# An antibody Fv against a Rhizopus AD domain-containing protein

The target, an AD domain-containing protein from Rhizopus: MSLDQYSFQDIVSLIGCYTNISTDDDKEYNGYLYTIDPQTSHVVLYDNHHLQVIFHSTIKTIHFDRQRQLDSVELDNAVVKHDTTANLEQTCRELIKYFEMNRIPTEYKEPYIHLLGSARVEPPYVATSVVAENSLVRKRVRDLVMEFYLKKKEK

The starting Fv, with heavy (HC) and light (LC) chains each numbered sequentially: VH: EVQLLESGGGVVQPGGSLRLSCAASGFTIRKVVMNWVRQAPGRGLEWVSAIISVGNYAYYADSVKGRFTISRDNSKNTLYLQMNSLRAEDTAVYYCAKLTGTRDSSGKWKESDYWGQGTLVTVSS VL: DIVMTQSPLSLPVTPGEPASISCRSSQSRVDIDGVNWLDWYLQKPGQSPQLLIYLVSNRASGVPDRFSGSGSGTDFTLKISRVEAEDVGVYYCMQTSQPPLTFGQGTRLEIK

Predicted complex (target, then binder):
Amino acid sequence: MSLDQYSFQDIVSLIGCYTNISTDDDKEYNGYLYTIDPQTSHVVLYDNHHLQVIFHSTIKTIHFDRQRQLDSVELDNAVVKHDTTANLEQTCRELIKYFEMNRIPTEYKEPYIHLLGSARVEPPYVATSVVAENSLVRKRVRDLVMEFYLKKKEK
Amino acid sequence: EVQLLESGGGVVQPGGSLRLSCAASGFTIRKVVMNWVRQAPGRGLEWVSAIISVGNYAYYADSVKGRFTISRDNSKNTLYLQMNSLRAEDTAVYYCAKLTGTRDSSGKWKESDYWGQGTLVTVSS
Amino acid sequence: DIVMTQSPLSLPVTPGEPASISCRSSQSRVDIDGVNWLDWYLQKPGQSPQLLIYLVSNRASGVPDRFSGSGSGTDFTLKISRVEAEDVGVYYCMQTSQPPLTFGQGTRLEIK
Repeated sequence: MSLDQYSFQDIVSLIGCYTNISTDDDKEYNGYLYTIDPQTSHVVLYDNHHLQVIFHSTIKTIHFDRQRQLDSVELDNAVVKHDTTANLEQTCRELIKYFEMNRIPTEYKEPYIHLLGSARVEPPYVATSVVAENSLVRKRVRDLVMEFYLKKKEK
Repeated sequence: EVQLLESGGGVVQPGGSLRLSCAASGFTIRKVVMNWVRQAPGRGLEWVSAIISVGNYAYYADSVKGRFTISRDNSKNTLYLQMNSLRAEDTAVYYCAKLTGTRDSSGKWKESDYWGQGTLVTVSS
Repeated sequence: DIVMTQSPLSLPVTPGEPASISCRSSQSRVDIDGVNWLDWYLQKPGQSPQLLIYLVSNRASGVPDRFSGSGSGTDFTLKISRVEAEDVGVYYCMQTSQPPLTFGQGTRLEIK
């Protein structure tokens, strides 16, 4: 089924379901549905290692397994547990360095990375962990976090 | 037992900004879809925005897209609405609400909605 | 966007008599289980809205059995079998199947 056939209530109910995606180049992706980005319709999966973003336009098929579903707390905890304390601390340090390389004023006050005097990044230090009052600041910080993880994957 | 308490309303000039807060008690906002709904004086209800339970992804009414941002702080059990570039037509009482039902362990739909008391936002020169 | 249209917008009723409120959606949208996400709310004077009926026909907890909902496709009805003074307020239908989530315009029920 295409994503267009899923209502808002379907998407909300399917969060945490184990999901298989086939793309136009016949690659397969498996992981727990973390969300569907409401602006882009890109699908975000957690594959027991990383959050993966699959571009909406590339999706050929998508299948949700309702028999294998984490609730929102279980899903967030699974992401945190996979990143051990050492890995989470290393990710935090690397992300701080990334912000500093981009010349963004950064202050770490455990467990939060404070930015620009008006934003913070909370554990597990992913794009959806960004908190800011100003929507432009929030978008900029989220974009930097996404860019950080894209560059980290290339290693 | 369940309470939603909005705050942050007030009077602001067109083009200004306000941030609304909604403190929740008696349930965990992390586990549910949270909403903002507004009501202009003497008018009907208008849904404004929702934030889903994981990933903090949000949906917006067309009338507020690009100007309003919904967010939450799960550690404080608090929902927020950042309102920028305010216009006269944004004048309303703003409610935070949990609107969607959930299934119980037997698969039956059971859940009451929850609404705050509302906070008034007035946009006037 | 799914537009919800209510009729009538004003409904004066003699106590003890029935009332009926219509809600029409501009399009039909059900979830993959065939569930229609159509709810009814009552806003009593000076109060926040409260849920009356969810998923077309299910009464919310504490709602008297004189309230009933029905409908399918794009046409939905809220009925009150015998109106009481406490039923005064504005009734809204709402769809939650697709963002933007939308309310009807409201029906103001008053005692004659």

All structures and binding outcomes here are computational predictions, not experimental measurements.

## HC CDR2 and neighbouring loops

Introduced into the starting binder, HC Gly55Thr is a neutral change for predicted binding. It adds a small, branched side chain to CDR2, but neither design has a reliable pose from which to read contacts. The start remains the baseline.

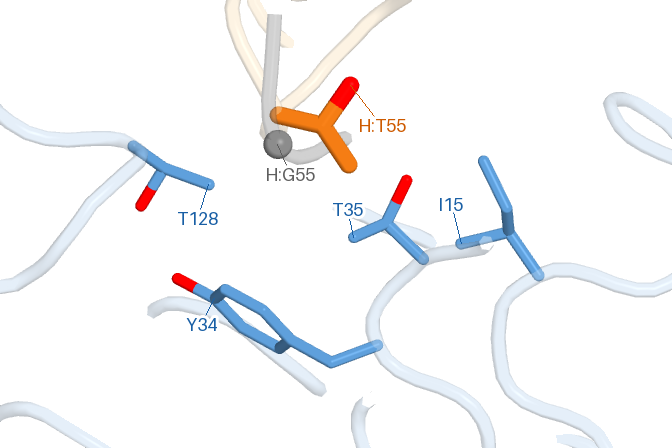
HC Gly55Thr with target Ile15, Tyr34 and Thr35; old side chains are gray, new ones orange and target residues blue. Dashes in these pictures mark polar contacts in a single prediction; the text counts only contacts that most of the models share.

Against the baseline, the variant pairing HC Tyr57His with LC Trp37Tyr in CDR1 ties on predicted affinity. Both aromatic side chains shrink, the pose stays uncertain, and neither substitution is kept.

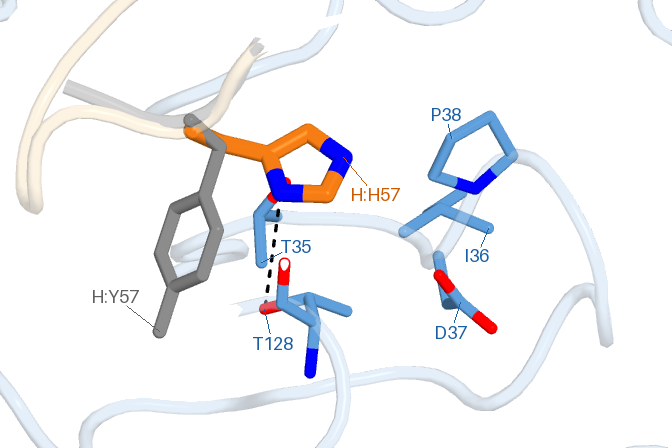
HC Tyr57His with target Thr35, Ile36, Asp37 and Pro38.

All told, the variant combining HC Arg30Leu in CDR1 with HC Asn56Glu and Tyr59Leu is expected to bind more weakly. It loses a positive charge and a ring and gains an acid, but no dependable contacts show which matters.

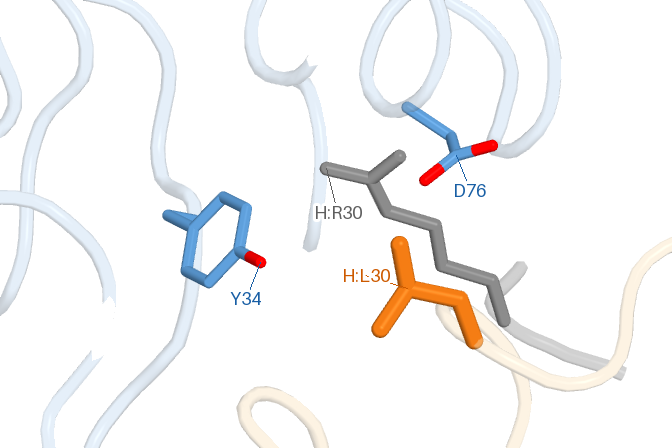
HC Arg30Leu with target Tyr34 and Asp76.

Modelling HC Tyr59Glu with LC Pro99Ser in CDR3 suggests poorer binding. Two rings give way to more polar side chains, though the unresolved pose leaves the cause open.

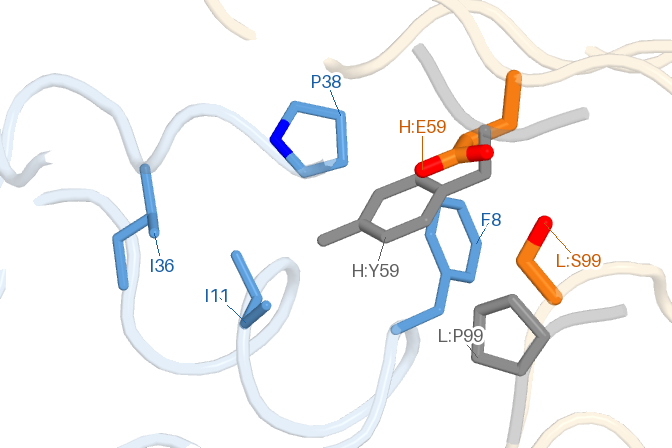
HC Tyr59Glu and LC Pro99Ser with target Phe8, Ile11, Ile36 and Pro38.

For HC Gly55Ser with Tyr59Phe, the prediction is about the same binding. One hydroxyl is added and another removed, still without a trustworthy pose, and the baseline stands.

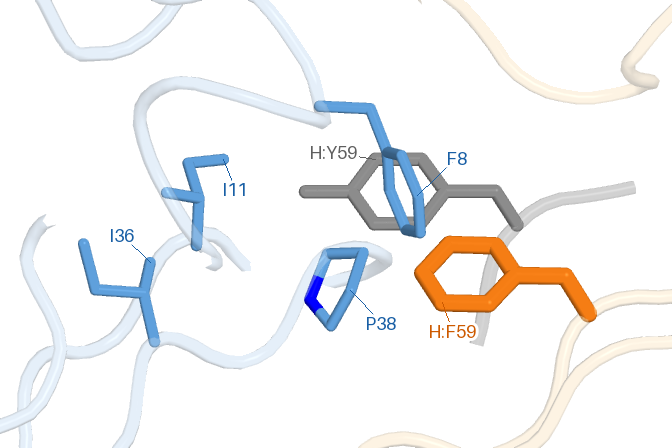
HC Tyr59Phe with target Phe8, Ile11, Ile36 and Pro38.

Introduced together, HC Arg30Leu, HC Val54Ile and LC Asp33Tyr are a setback for predicted binding. Two charges disappear and hydrophobic bulk grows, but the placement is too uncertain to explain the decline.

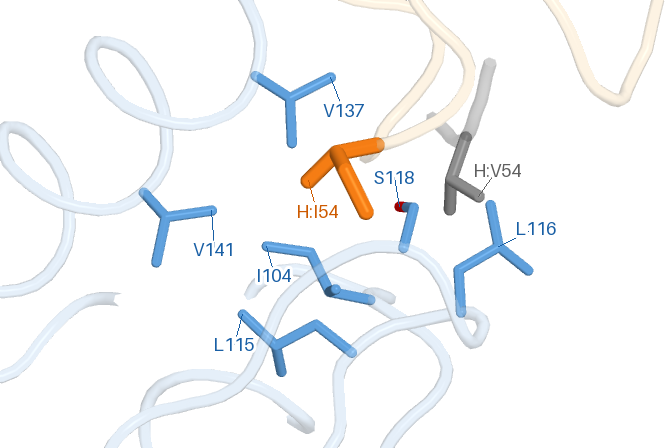
HC Val54Ile with target Ile104, Leu115, Leu116 and Val137.

Against the baseline, the variant pairing HC Val54Ile with LC Ile32Leu wins on predicted affinity. A credible pose now emerges. HC Ile54 nestles against target Ile15, Tyr34, Ser72, Leu75 and Asp76, a partly hydrophobic patch suited to an aliphatic side chain. LC Leu32 rests on target Tyr6 and Asp10 and hydrogen-bonds to Asp10 through its backbone. The pair shares the credit and enters the baseline.

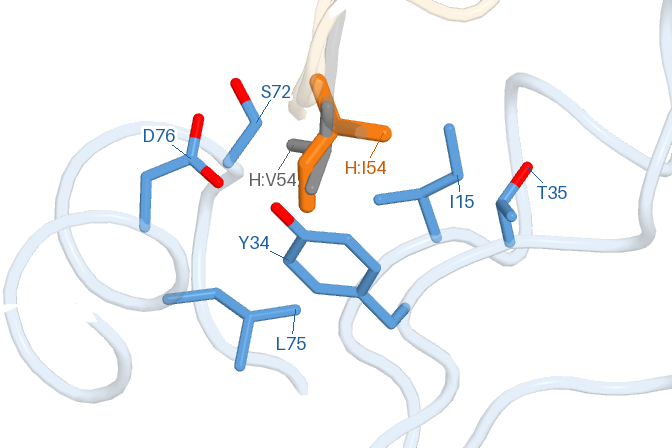
HC Val54Ile with target Ile15, Tyr34, Ser72, Leu75 and Asp76.

## LC CDR1 and the target's N-terminus

All told, the LC Arg29Ser variant is expected to bind more weakly. The arginine hydrogen-bonds to the backbone of target Asp4 and Tyr6 and lies against Ser7; with serine, the pose becomes unreliable again. Serine is probably too short to supply these bonds, and arginine stays.

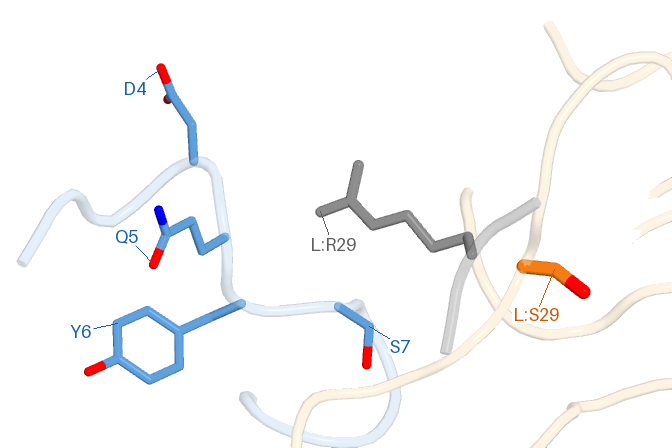
LC Arg29Ser with target Asp4, Gln5, Tyr6 and Ser7.

## The surfaces around target Ser72 and Phe8

Modelling HC Ser53Pro suggests much better binding, and it joins the baseline. Both serine and proline hydrogen-bond to target Ser72 through the backbone, while HC Val33 gains contact with target Phe8. Proline restricts backbone rotation, so it may hold CDR2 in a shape that already fits. The contact changes alone hardly explain so large a gain.

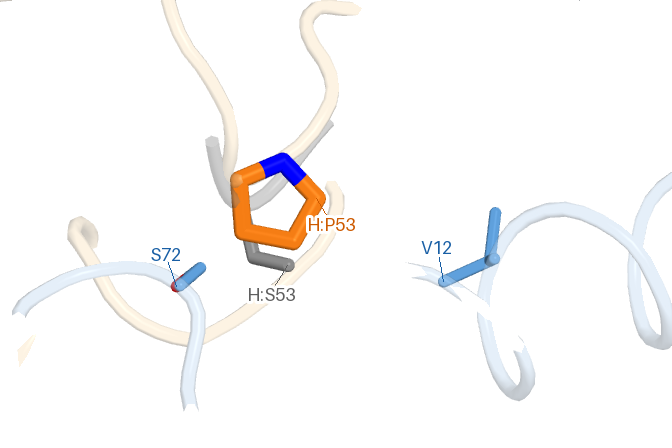
HC Ser53Pro with target Val12 and Ser72.

For HC Tyr59Trp with LC Ser97Ile, the prediction is weaker binding. Tryptophan covers the same target residues as tyrosine, Phe8 and Pro38. In LC CDR3, isoleucine keeps the backbone-to-backbone hydrogen bond with target Phe8 and adds packing against Ser7 and Gln9. The contacts do not account for the decline, although the larger ring may fit less well. The pair is set aside.

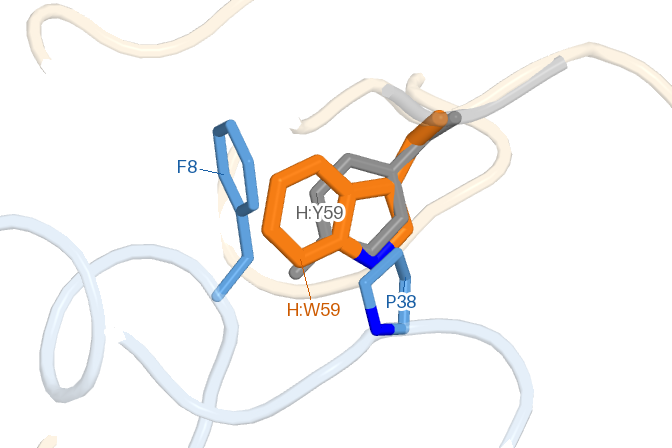
HC Tyr59Trp with target Phe8 and Pro38.

Introduced together, HC Arg30Ile and LC Arg29Met are a setback for predicted binding. HC Ile30 retains contact with target Val73 and adds a backbone hydrogen bond to Ser72. HC Pro53 also gains packing on target Val12, and HC Trp109 on Gln9 and Ser13.

The light chain, however, loosens. LC Met29 cannot donate arginine's hydrogen bond to the target Asp4 backbone and makes no lasting contact. LC Leu32 lets go of target Asp10, and LC Asp33 loses its salt bridge with target Arg66. These losses plausibly outweigh the gains, echoing LC Arg29Ser, though the two substitutions cannot be separated. Both arginines stay.

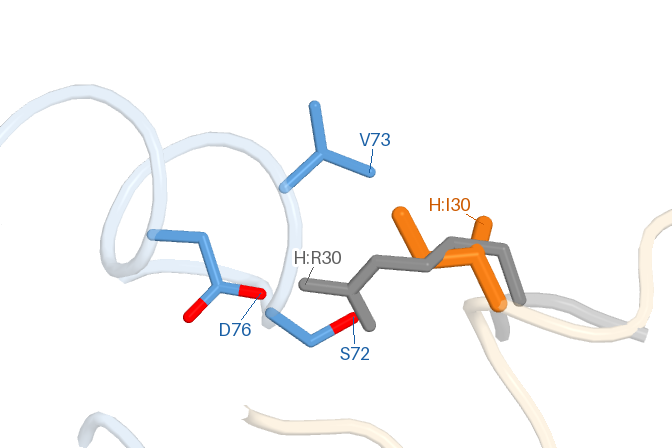
HC Arg30Ile with target Ser72, Val73 and Asp76.

Against the baseline, the HC Ile54Val reversion loses on predicted affinity. Valine still meets target Ile15, Tyr34, Ser72 and Leu75 but no longer reaches Asp76. This isolates a benefit of isoleucine in the present background, probably because its extra carbon fills the site more completely.

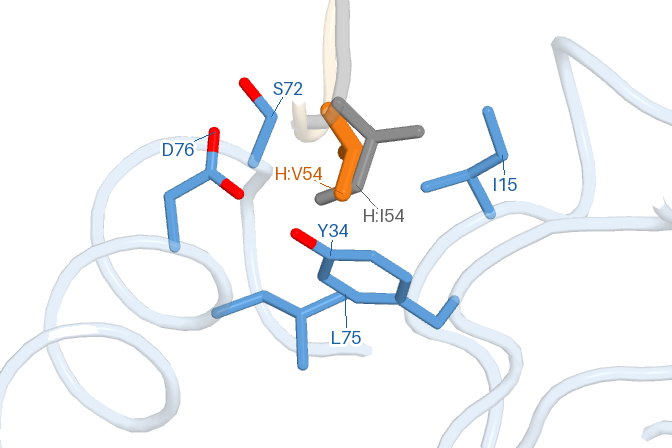
HC Ile54Val with target Ile15, Tyr34, Ser72, Leu75 and Asp76.

All told, the HC Gly55Tyr variant is expected to bind far more weakly. Tyrosine lies against target Tyr34, Pro123 and Pro124, but glycine's backbone hydrogen bond to Asp76 disappears. HC Ile54 loses target Ser72 and Asp76, and HC Val33 loses Phe8; a new backbone bond from HC Arg30 to Ser72 does not compensate. The bulky ring probably displaces the loop. Smaller threonine and serine made little difference earlier, though only in designs without a reliable pose. Glycine stays.

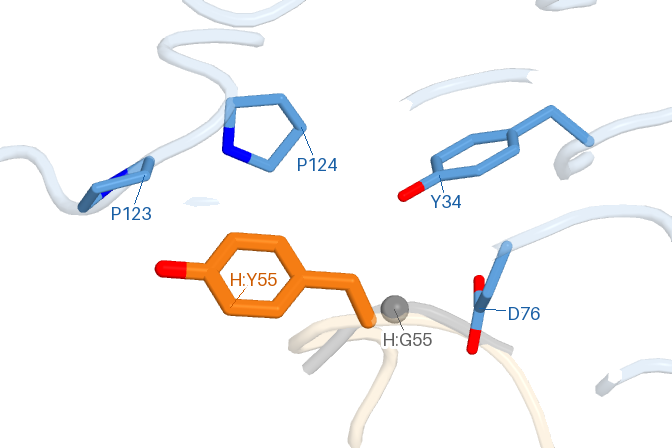
HC Gly55Tyr with target Tyr34, Asp76, Pro123 and Pro124.

## The CDR3 loops and HC CDR2

Modelling HC Thr100His and Trp109Leu with LC Ser97Ile suggests better binding, and all three enter the baseline. Neither HC CDR3 position touches the target consistently, before or after. LC Ile97 again adds packing on target Ser7 and Gln9 while keeping the backbone bond with Phe8. Meanwhile, HC Lys31 loses target Val73 and LC Leu101 loses Phe8. The added packing may help, but Ile97 also appeared in a losing variant, and indirect effects from HC CDR3 remain possible.

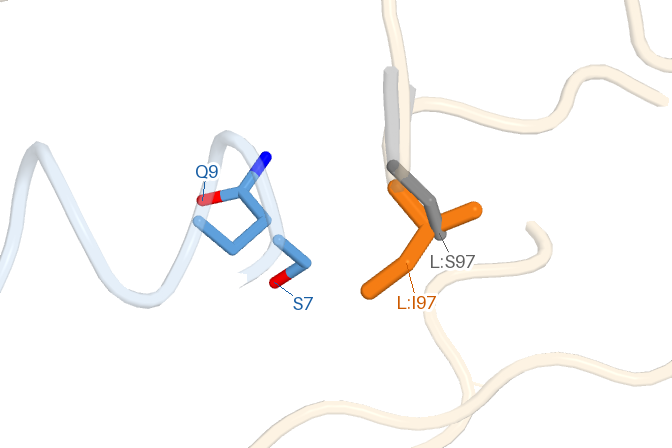
LC Ser97Ile with target Ser7 and Gln9.

For HC Pro53His and Ile54Val with LC Asn36Ser, the prediction is weaker binding. HC His53 packs against target Val12, Ile15 and Ser72 but lacks proline's backbone bond to Ser72. HC Val54 misses target Leu75 and Asp76, and HC Gly55 loses its bond to Asp76. LC position 36 makes no stable contact either way. CDR2 seems less well seated, consistent with the single substitutions at 53 and 54, and the baseline is unchanged.

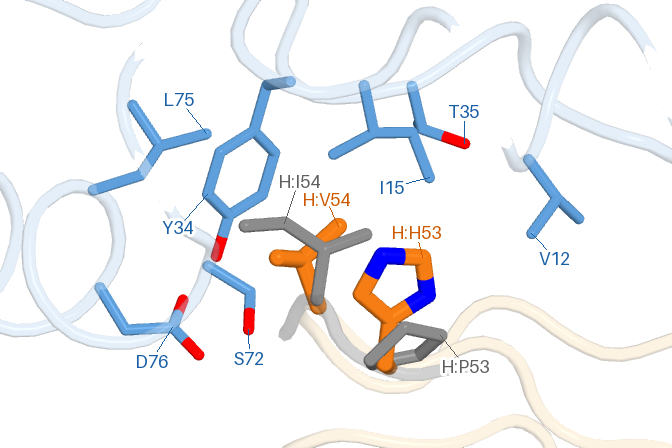
HC Pro53His and Ile54Val with target Val12, Ile15, Ser72, Leu75 and Asp76.

## The whole interface

The best design carries HC Ser53Pro, Val54Ile, Thr100His and Trp109Leu, with LC Ile32Leu and Ser97Ile. Its predicted binding is far better than the start's, and its interface is modelled with moderate confidence.

Its sequence: VH: EVQLLESGGGVVQPGGSLRLSCAASGFTIRKVVMNWVRQAPGRGLEWVSAIIPIGNYAYYADSVKGRFTISRDNSKNTLYLQMNSLRAEDTAVYYCAKLHGTRDSSGKLKESDYWGQGTLVTVSS VL: DIVMTQSPLSLPVTPGEPASISCRSSQSRVDLDGVNWLDWYLQKPGQSPQLLIYLVSNRASGVPDRFSGSGSGTDFTLKISRVEAEDVGVYYCMQTIQPPLTFGQGTRLEIK

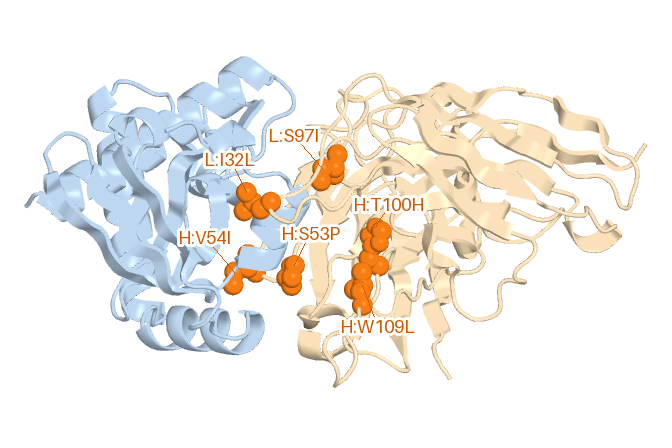
The final complex, with the target pale blue, the binder pale orange and side chains differing from the start as orange spheres.

The predictions favor a compact HC CDR2: rigid Pro53 beside target Ser72, aliphatic Ile54 filling the patch around Ile15, Tyr34 and Leu75, and Gly55 bringing its backbone close to Asp76. HC Arg30 adds a salt bridge to that aspartate, and every variant replacing it fares worse, though always with other substitutions present.

Target Phe8 is a second hub, surrounded by nonpolar surfaces of HC Val33, Ile52 and Tyr59 and LC Pro99, with hydrogen bonds to its backbone from LC Ile97 and Gln98. In LC CDR1, the models favor the long hydrogen-bond donor Arg29 at the target's N-terminal backbone, with Leu32 against Tyr6 and acidic Asp33 facing Arg66. LC Asp31 sits near the like-charged target Asp10, a possible liability left untested.

The predictions argue against shortening HC Ile54, placing a bulky ring at HC 55, or giving up LC Arg29. Extra packing tends not to pay when it costs the hydrogen bonds that anchor these loops.